# Fitting a helical minibinder to a Streptomyces DUF952 protein

A tryptophan, the next-to-last residue of its chain, offers a broad aromatic surface at this site on a DUF952 domain-containing protein from Streptomyces. The rest of the site mixes leucines and prolines with charged side chains. The binder is a helical miniprotein of 77 residues.

Target sequence: MIFHVVPLDDWLLAPDRPYSPRVLAEDGFIPCTADEQHALAVADTRFRAAVGPVMALMIDEQRLDARVRWEPAPLIYGRVNRSAVAGMLEVRRDAEGRALALALWS

Starting binder sequence: MSAREARFFGSGGNREIFRRFMRRFLRIISAAEDGEFDGEEAEELIEEIERFLATNNLSPEARRFFIAMLRFLRSLL

Backbone model:
């Protein structure tokens, strides 16, 4: 299981197509984390200003069409098929946007 | 719920409804890939989302989210 932090409304843009974030087009890969602790840290450092809900996608590598390379954190080299998402964790944030905890949505 | 999250969900009760709809949605699309698609389950979720949209004032962002989800579910039928 690998984790990707994303604003919910970005994940839900064009849900009938594979997930293709801007960072994939710009950098050639989608950055992920190996565990929840590092995902929470990413949310705390990179997503404080996000307006809507911030999620950590739980991505099953065995269901993922794109290749994953570990450098040393997992990087997805392609779009994420929606069926590869095994669950979602909501990032619980305080009034300042600090990431406090992850709570399972599904 | 923070002020930023309230803008998206509209009310605290809507967060739990979003969570439940998302759980069912993810289950349905996973089952479809496994060849175990249940059209009745998809139709039930569509009806519940439509009823929710008709009876609740949502942010434009949340409304777009559910409309996109409905479009996807309908494409599976």
């Amino acid at each position: 299981m690998i984790f990707h932090v994303v604003p919910l409304d970005d994940w839900l843009l064009a849900p009938d197509r594979p997930y293709s974030p801007r960072v994939l087009a710009e950098d050639g890969f989608i950055p992920c984390t190996a565990d929840e602790q590092h995902a929470l840290a990413v949310a705390d450092t990179r997503f404080r200003a996000a307006v809507g809900p911030v999620m950590a996608l739980m991505i099953d590598e065995q269901r993922l069409d794109a290749r994953v390379r570990w450098e040393p954190a997992p990087l997805i080299y392609g779009r994420v098929n929606r069926s590869a998402v095994a669950g979602m964790l909501e990032v619980r944030r305080d009034a300042e946007g600090r990431a406090l905890a992850l709570a399972l949505w599904s | 719920m923070s002020a930023r999250e309230a803008r998206f969900f509209g009310s605290g009760g809507n967060r739990e409804i979003f969570r439940r709809f998302m759980r069912r949605f993810l289950r349905i699309i996973s089952a479809a890939e496994d060849g175990e698609f249940d059209g009745e389950e998809a139709e039930e979720l569509i009806e519940e989302i439509e009823r929710f949209l008709a009876t609740n004032n949502l942010s434009p962002e949340a409304r777009r989210f559910f409309i996109a989800m409905l479009r996807f579910l309908r494409s599976l039928l």

Structures here are modelled, and every effect on binding comes from a calculation rather than an experiment.

At the start, the binder's second helix gathers F18, R19 and M22 around that tryptophan, target W105, while binder R15 forms a salt bridge with target E90. From the first helix, F8 rests against target G52 and P53, and from the fourth, F65 meets target L12. Each mutant is built on the best design so far and compared with it. Mutations always refer to the binder.

## R19E

R19E is predicted to bind worse and is dropped. The arginine, in the second helix, lies against target W105; with glutamate there, the model finds no reliable placement for the binder. A shorter, negative side chain may be a poor partner for the electron-rich ring and the nearby end of the target chain.

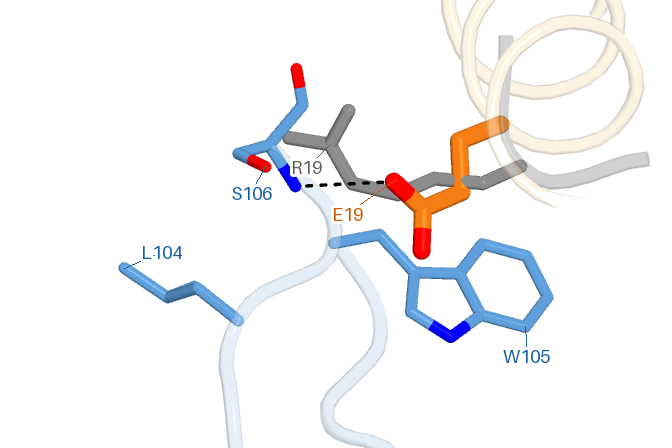
R19E beside target L104, W105 and S106, with the old side chain in gray, the new one in orange and target residues in blue. Throughout, dashed lines are the polar contacts of just the one model drawn; the text goes by what most predictions agree on, which may be fewer bonds.

## R4Q/M22G/F65I

R4Q/M22G/F65I ranks about level with the starting design, which stays. In the first helix, glutamine gives up the hydrogen bond from R4 to the backbone of target A50. Glycine removes most of the packing that M22 had with target L8, M88 and W105. Isoleucine at 65, however, reaches target L8 and D9 as well as L12, and binder F18 gains target P53. Gains may offset losses, though the separate effects are unknown.

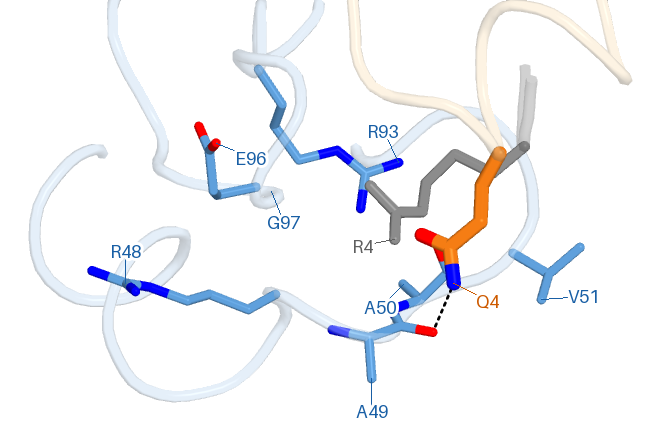
R4Q with target R48 through V51, R93, E96 and G97.

## F9Y/L26E

The F9Y/L26E mutant is expected to be a stronger binder and becomes the best design so far. In the first helix, F9 only grazes target P53, whereas tyrosine lies against target E90 and hydrogen-bonds to it. In the second, L26 contacts target G87 and M88; glutamate keeps M88 and adds packing and a hydrogen bond with target W11. Both new side chains pair a carbon-rich body with a polar tip, which plausibly suits this mixed surface, but neither can be credited alone.

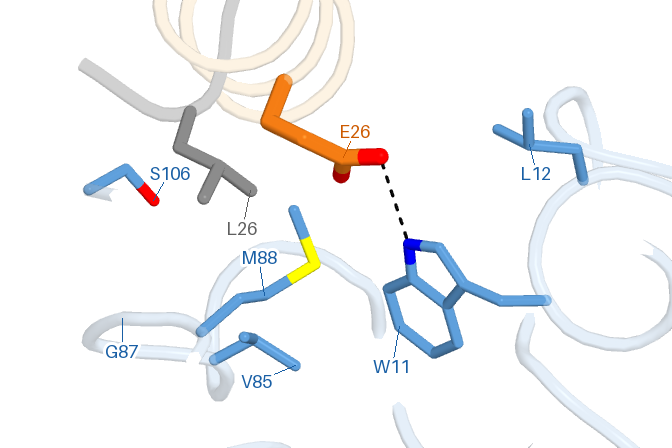
L26E among target W11, L12, V85, G87, M88 and S106.

## E33R

By the model, E33R is less likely to bind, so glutamate stays. Late in the second helix, E33 hydrogen-bonds to the backbone of target R82 and S83 and to the S83 side chain. These residues begin a helix, where exposed backbone NH groups typically welcome a carboxylate. Arginine cannot accept such bonds, which may be why the mutant's placement is uncertain.

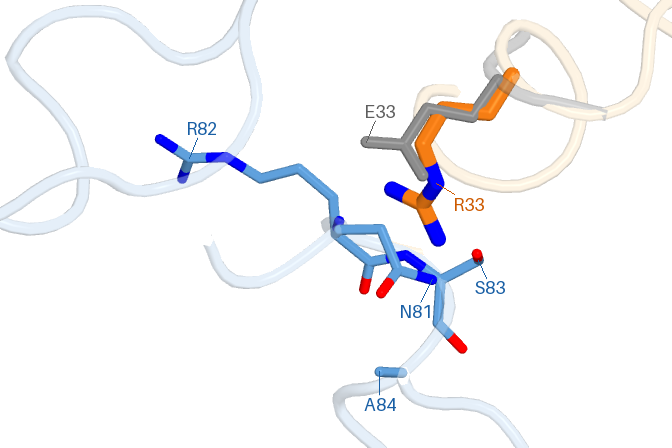
E33R laid onto the earlier design's pose, beside target N81, R82, S83 and A84.

## S2K

S2K ranks far lower and is discarded. The serine, in the binder's opening loop, hydrogen-bonds to the backbone of target R93 and nestles against D94. The lysine mutant yields no dependable complex. A small hydroxyl can approach a backbone closely, and a long, charged side chain probably cannot reproduce that fit.

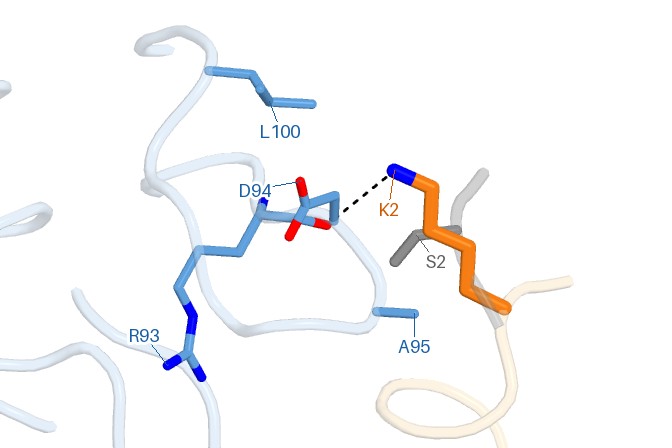
S2K near target R93, D94, A95 and L100.

## R19K

R19K is computed to be favorable and is carried forward. Lysine keeps the contact with target W105 but loses arginine's hydrogen bond to its backbone, and binder S30 loses its packing with target S83. These contacts do not explain the gain. Taken with R19E, the result suggests that a long, positive side chain suits this position and that the hydrogen bond is dispensable.

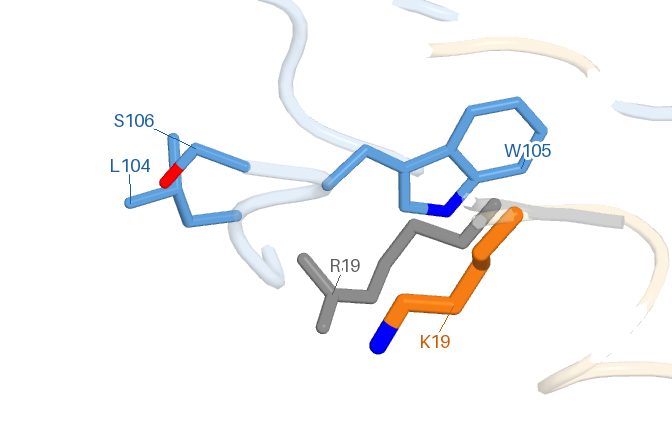
R19K beside target L104, W105 and S106.

## I29V

Predicted binding is essentially unchanged by I29V, and isoleucine is retained. Either branched side chain reaches target R82 from the second helix, so the extra carbon of isoleucine seems to matter little here.

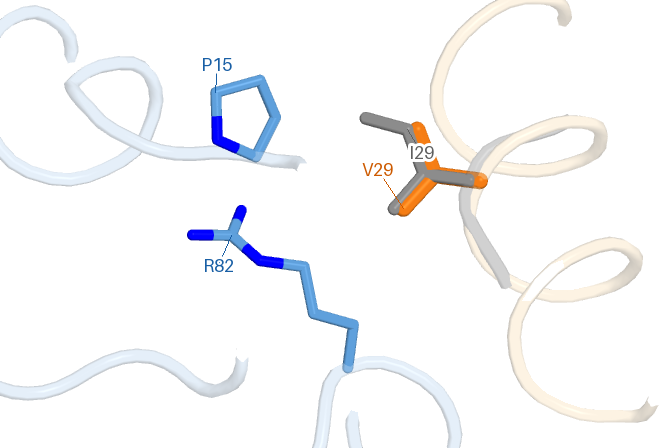
I29V with target P15 and R82.

## R23L

With R23L, the design is predicted to bind far better, and this mutant is now the best design so far. Arginine at this second-helix position contacts target S106, while leucine covers both W105 and S106. Binder I29 slips away from target R82, apparently at a tolerable cost. Added nonpolar cover for the tryptophan is a likely reason for the gain, and removing a positive charge one turn from binder K19 may also help.

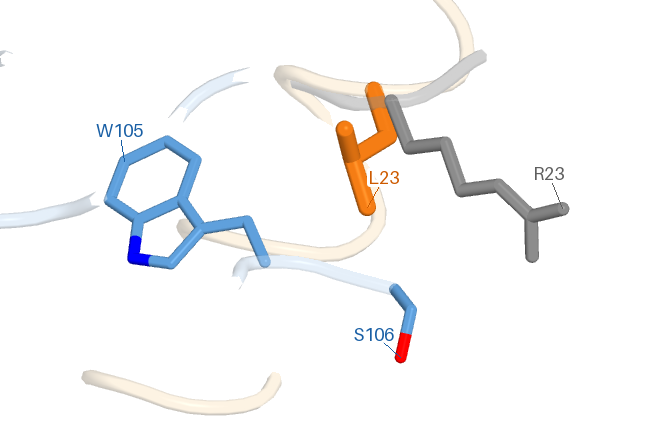
R23L next to target W105 and S106.

## S2N

S2N is expected to be a weaker binder and is set aside. Asparagine preserves the hydrogen bond to the backbone of target R93 but loses the contact with D94. Nearby, binder R4 leaves target G97, and binder E5 loses its own bond to the R93 backbone. The larger side chain may unsettle the start of the first helix.

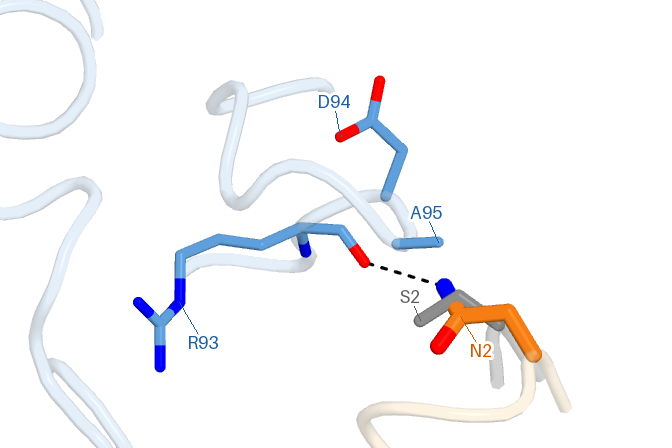
S2N beside target R93, D94 and A95.

## S2N/S30V/D34K

The combination S2N/S30V/D34K is computed to be roughly neutral and is not adopted. This time asparagine keeps both of serine's partners, target R93 and D94, although binder E5 again loses its backbone bond. In the second helix, valine settles against target R82 and S83, which S30 only brushes, and position 34 stays marginal to S83 with either charge. The valine might compensate for a cost of S2N, but no mutant tests it alone.

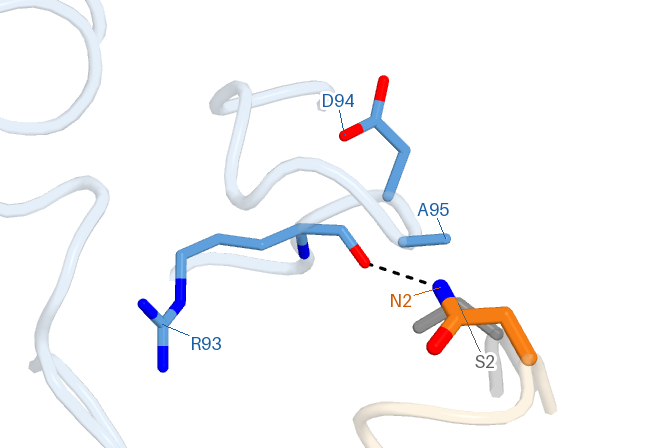
S2N, from the triple mutant, with target R93, D94 and A95.

## G13E/M22V/L53V

G13E/M22V/L53V ranks higher, and all three mutations are kept. Binder positions 13 and 53, in the second and third helices, make no lasting target contact before or after. Valine at 22 touches the same target residues as methionine: L8, L12 and W105.

The interface shifts nearby. Binder F25 trades target P15 for L13, and target R82 gains a salt bridge from binder E26 and a contact from I29. A smaller residue at 22 may let the helix reseat, but the other mutations could equally act through the binder's fold.

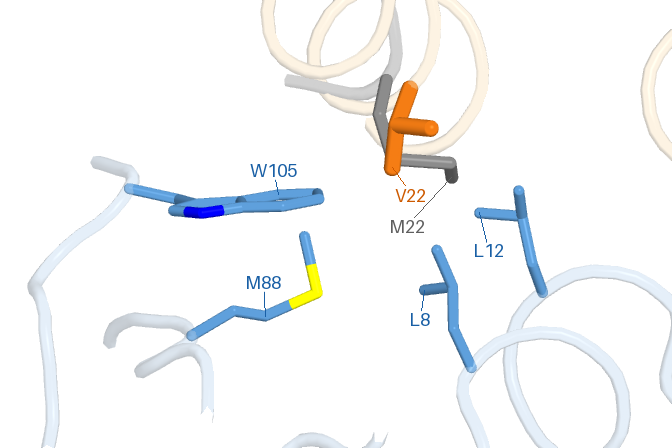
M22V among target L8, L12, M88 and W105.

## E5D/F8V/R15D

The model finds E5D/F8V/R15D far less likely to bind, and it goes no further. Beforehand, binder E5 forms a salt bridge with target R92 and bonds to the R93 backbone, F8 covers target G52 and P53, and R15 pairs with target E90. The mutant cannot be placed with confidence. Shorter side chains at 5 and 8 may fail to reach, and aspartate at 15 may repel E90; any of these could contribute.

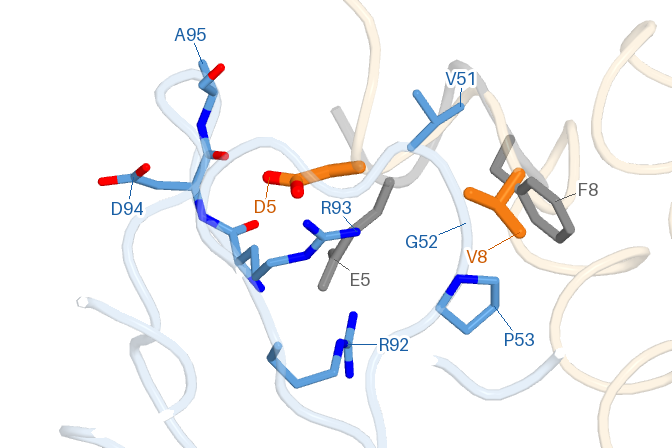
E5D and F8V laid onto the earlier design's pose, near target V51 through P53 and R92 through A95.

## F65L

F65L is computed to be unfavorable, so phenylalanine remains. Leucine contacts the same target residues, L8, D9 and L12, but the second helix changes: F18 loses target P53, V22 loses L12 and F25 loses L13. New hydrogen bonds from binder E33 to target S83 apparently do not compensate. The ring may support neighboring packing, although the earlier neutral mutant containing F65I cautions against calling it essential.

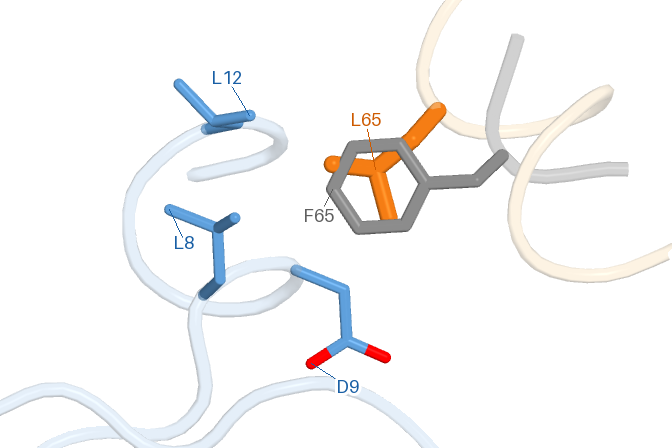
F65L against target L8, D9 and L12.

## M1I

M1I ranks lower and is not kept. At the binder's N-terminus, either residue merely skims target R92, so local contacts offer no explanation. Farther away, some contacts form, but binder V22 and F25 lose target L12 and L13 respectively, and E26 loses its salt bridge to target R82. Those losses may account for the result.

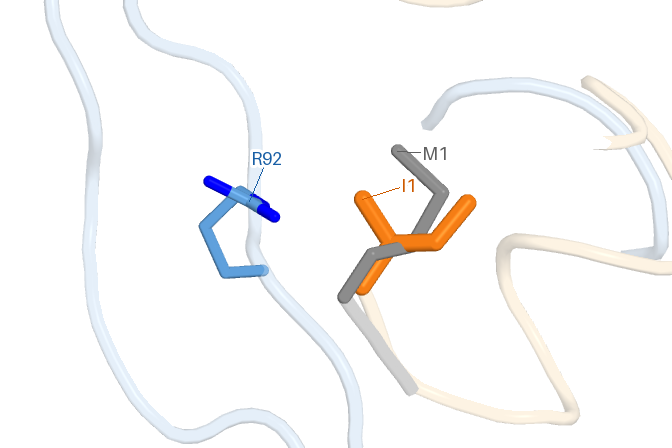
M1I near target R92.

## A68G

Weaker binding is predicted for A68G, and alanine stays. Its light touch on target L13 disappears with glycine. That is little to lose, so glycine's tendency to destabilize helices, here the fourth, may be the larger cause.

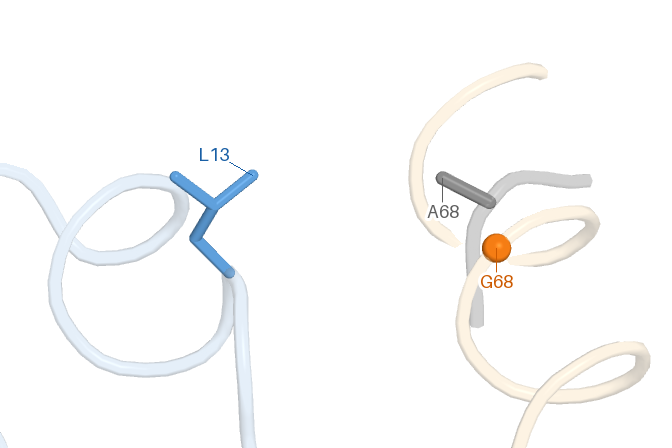
A68G beside target L13.

## Y9Q/E26M/L76M

Y9Q/E26M/L76M is expected to be a far weaker binder and is rejected. Glutamine at 9 hardly reaches target P53 and E90 and loses tyrosine's hydrogen bond. Methionine at 26 still lies against target W11 and M88, but lacks the hydrogen bond to W11 and the salt bridge to R82. At the end of the fourth helix, position 76 loses only a faint contact with target R17. The polar losses are the likeliest cause, consistent with F9Y/L26E, though their shares remain unresolved.

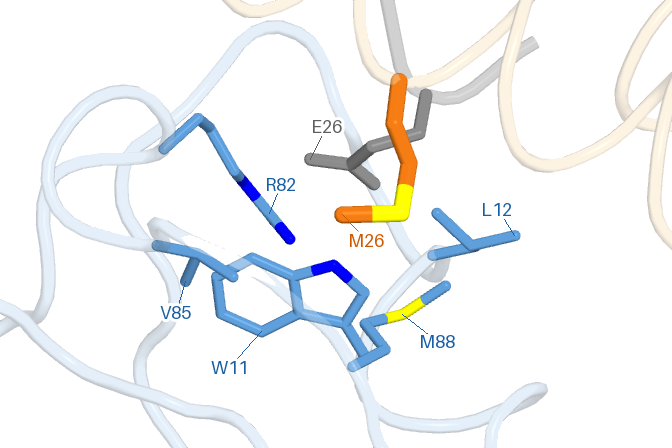
E26M among target W11, L12, R82, V85 and M88.

## The final design

The best design overall carries F9Y/G13E/R19K/M22V/R23L/L26E/L53V and is predicted to bind far better than the start, with a confidently modelled interface.

Final binder sequence: MSAREARFYGSGENREIFKRFVLRFERIISAAEDGEFDGEEAEELIEEIERFVATNNLSPEARRFFIAMLRFLRSLL

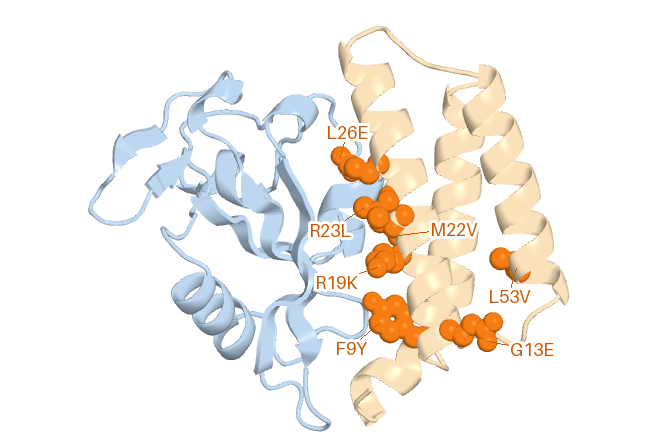
The whole final complex, with the target in pale blue, the binder in pale orange and side chains that differ from the start as orange spheres.

## What this target wants from a binder

The predictions favor a largely nonpolar center, with binder F18, K19, V22 and L23 around target W105. Leucine at 23 and lysine at 19 have the clearest support, since each improves the ranking alone. Beside them, hydrophobic side chains at binder 25, 65, 69 and 72 cover the patch formed by target L8, L12 and L13, with phenylalanine preferred over leucine at 65.

Around that center, the model favors well-matched polar partners: a small serine at 2 for the target R93 backbone, and glutamate at 33 for the target R82 backbone. Evidence from combined mutations also supports tyrosine at 9 and arginine at 15 for target E90, glutamate at 26 for target W11 and R82, glutamate at 5 for target R92, and phenylalanine at 8 over target G52 and P53.

The predictions argue against reversing the charge at binder 19 or 33, enlarging residue 2, placing isoleucine at 1 or glycine at 68, and giving up the hydrogen bonds at 9 and 26 together.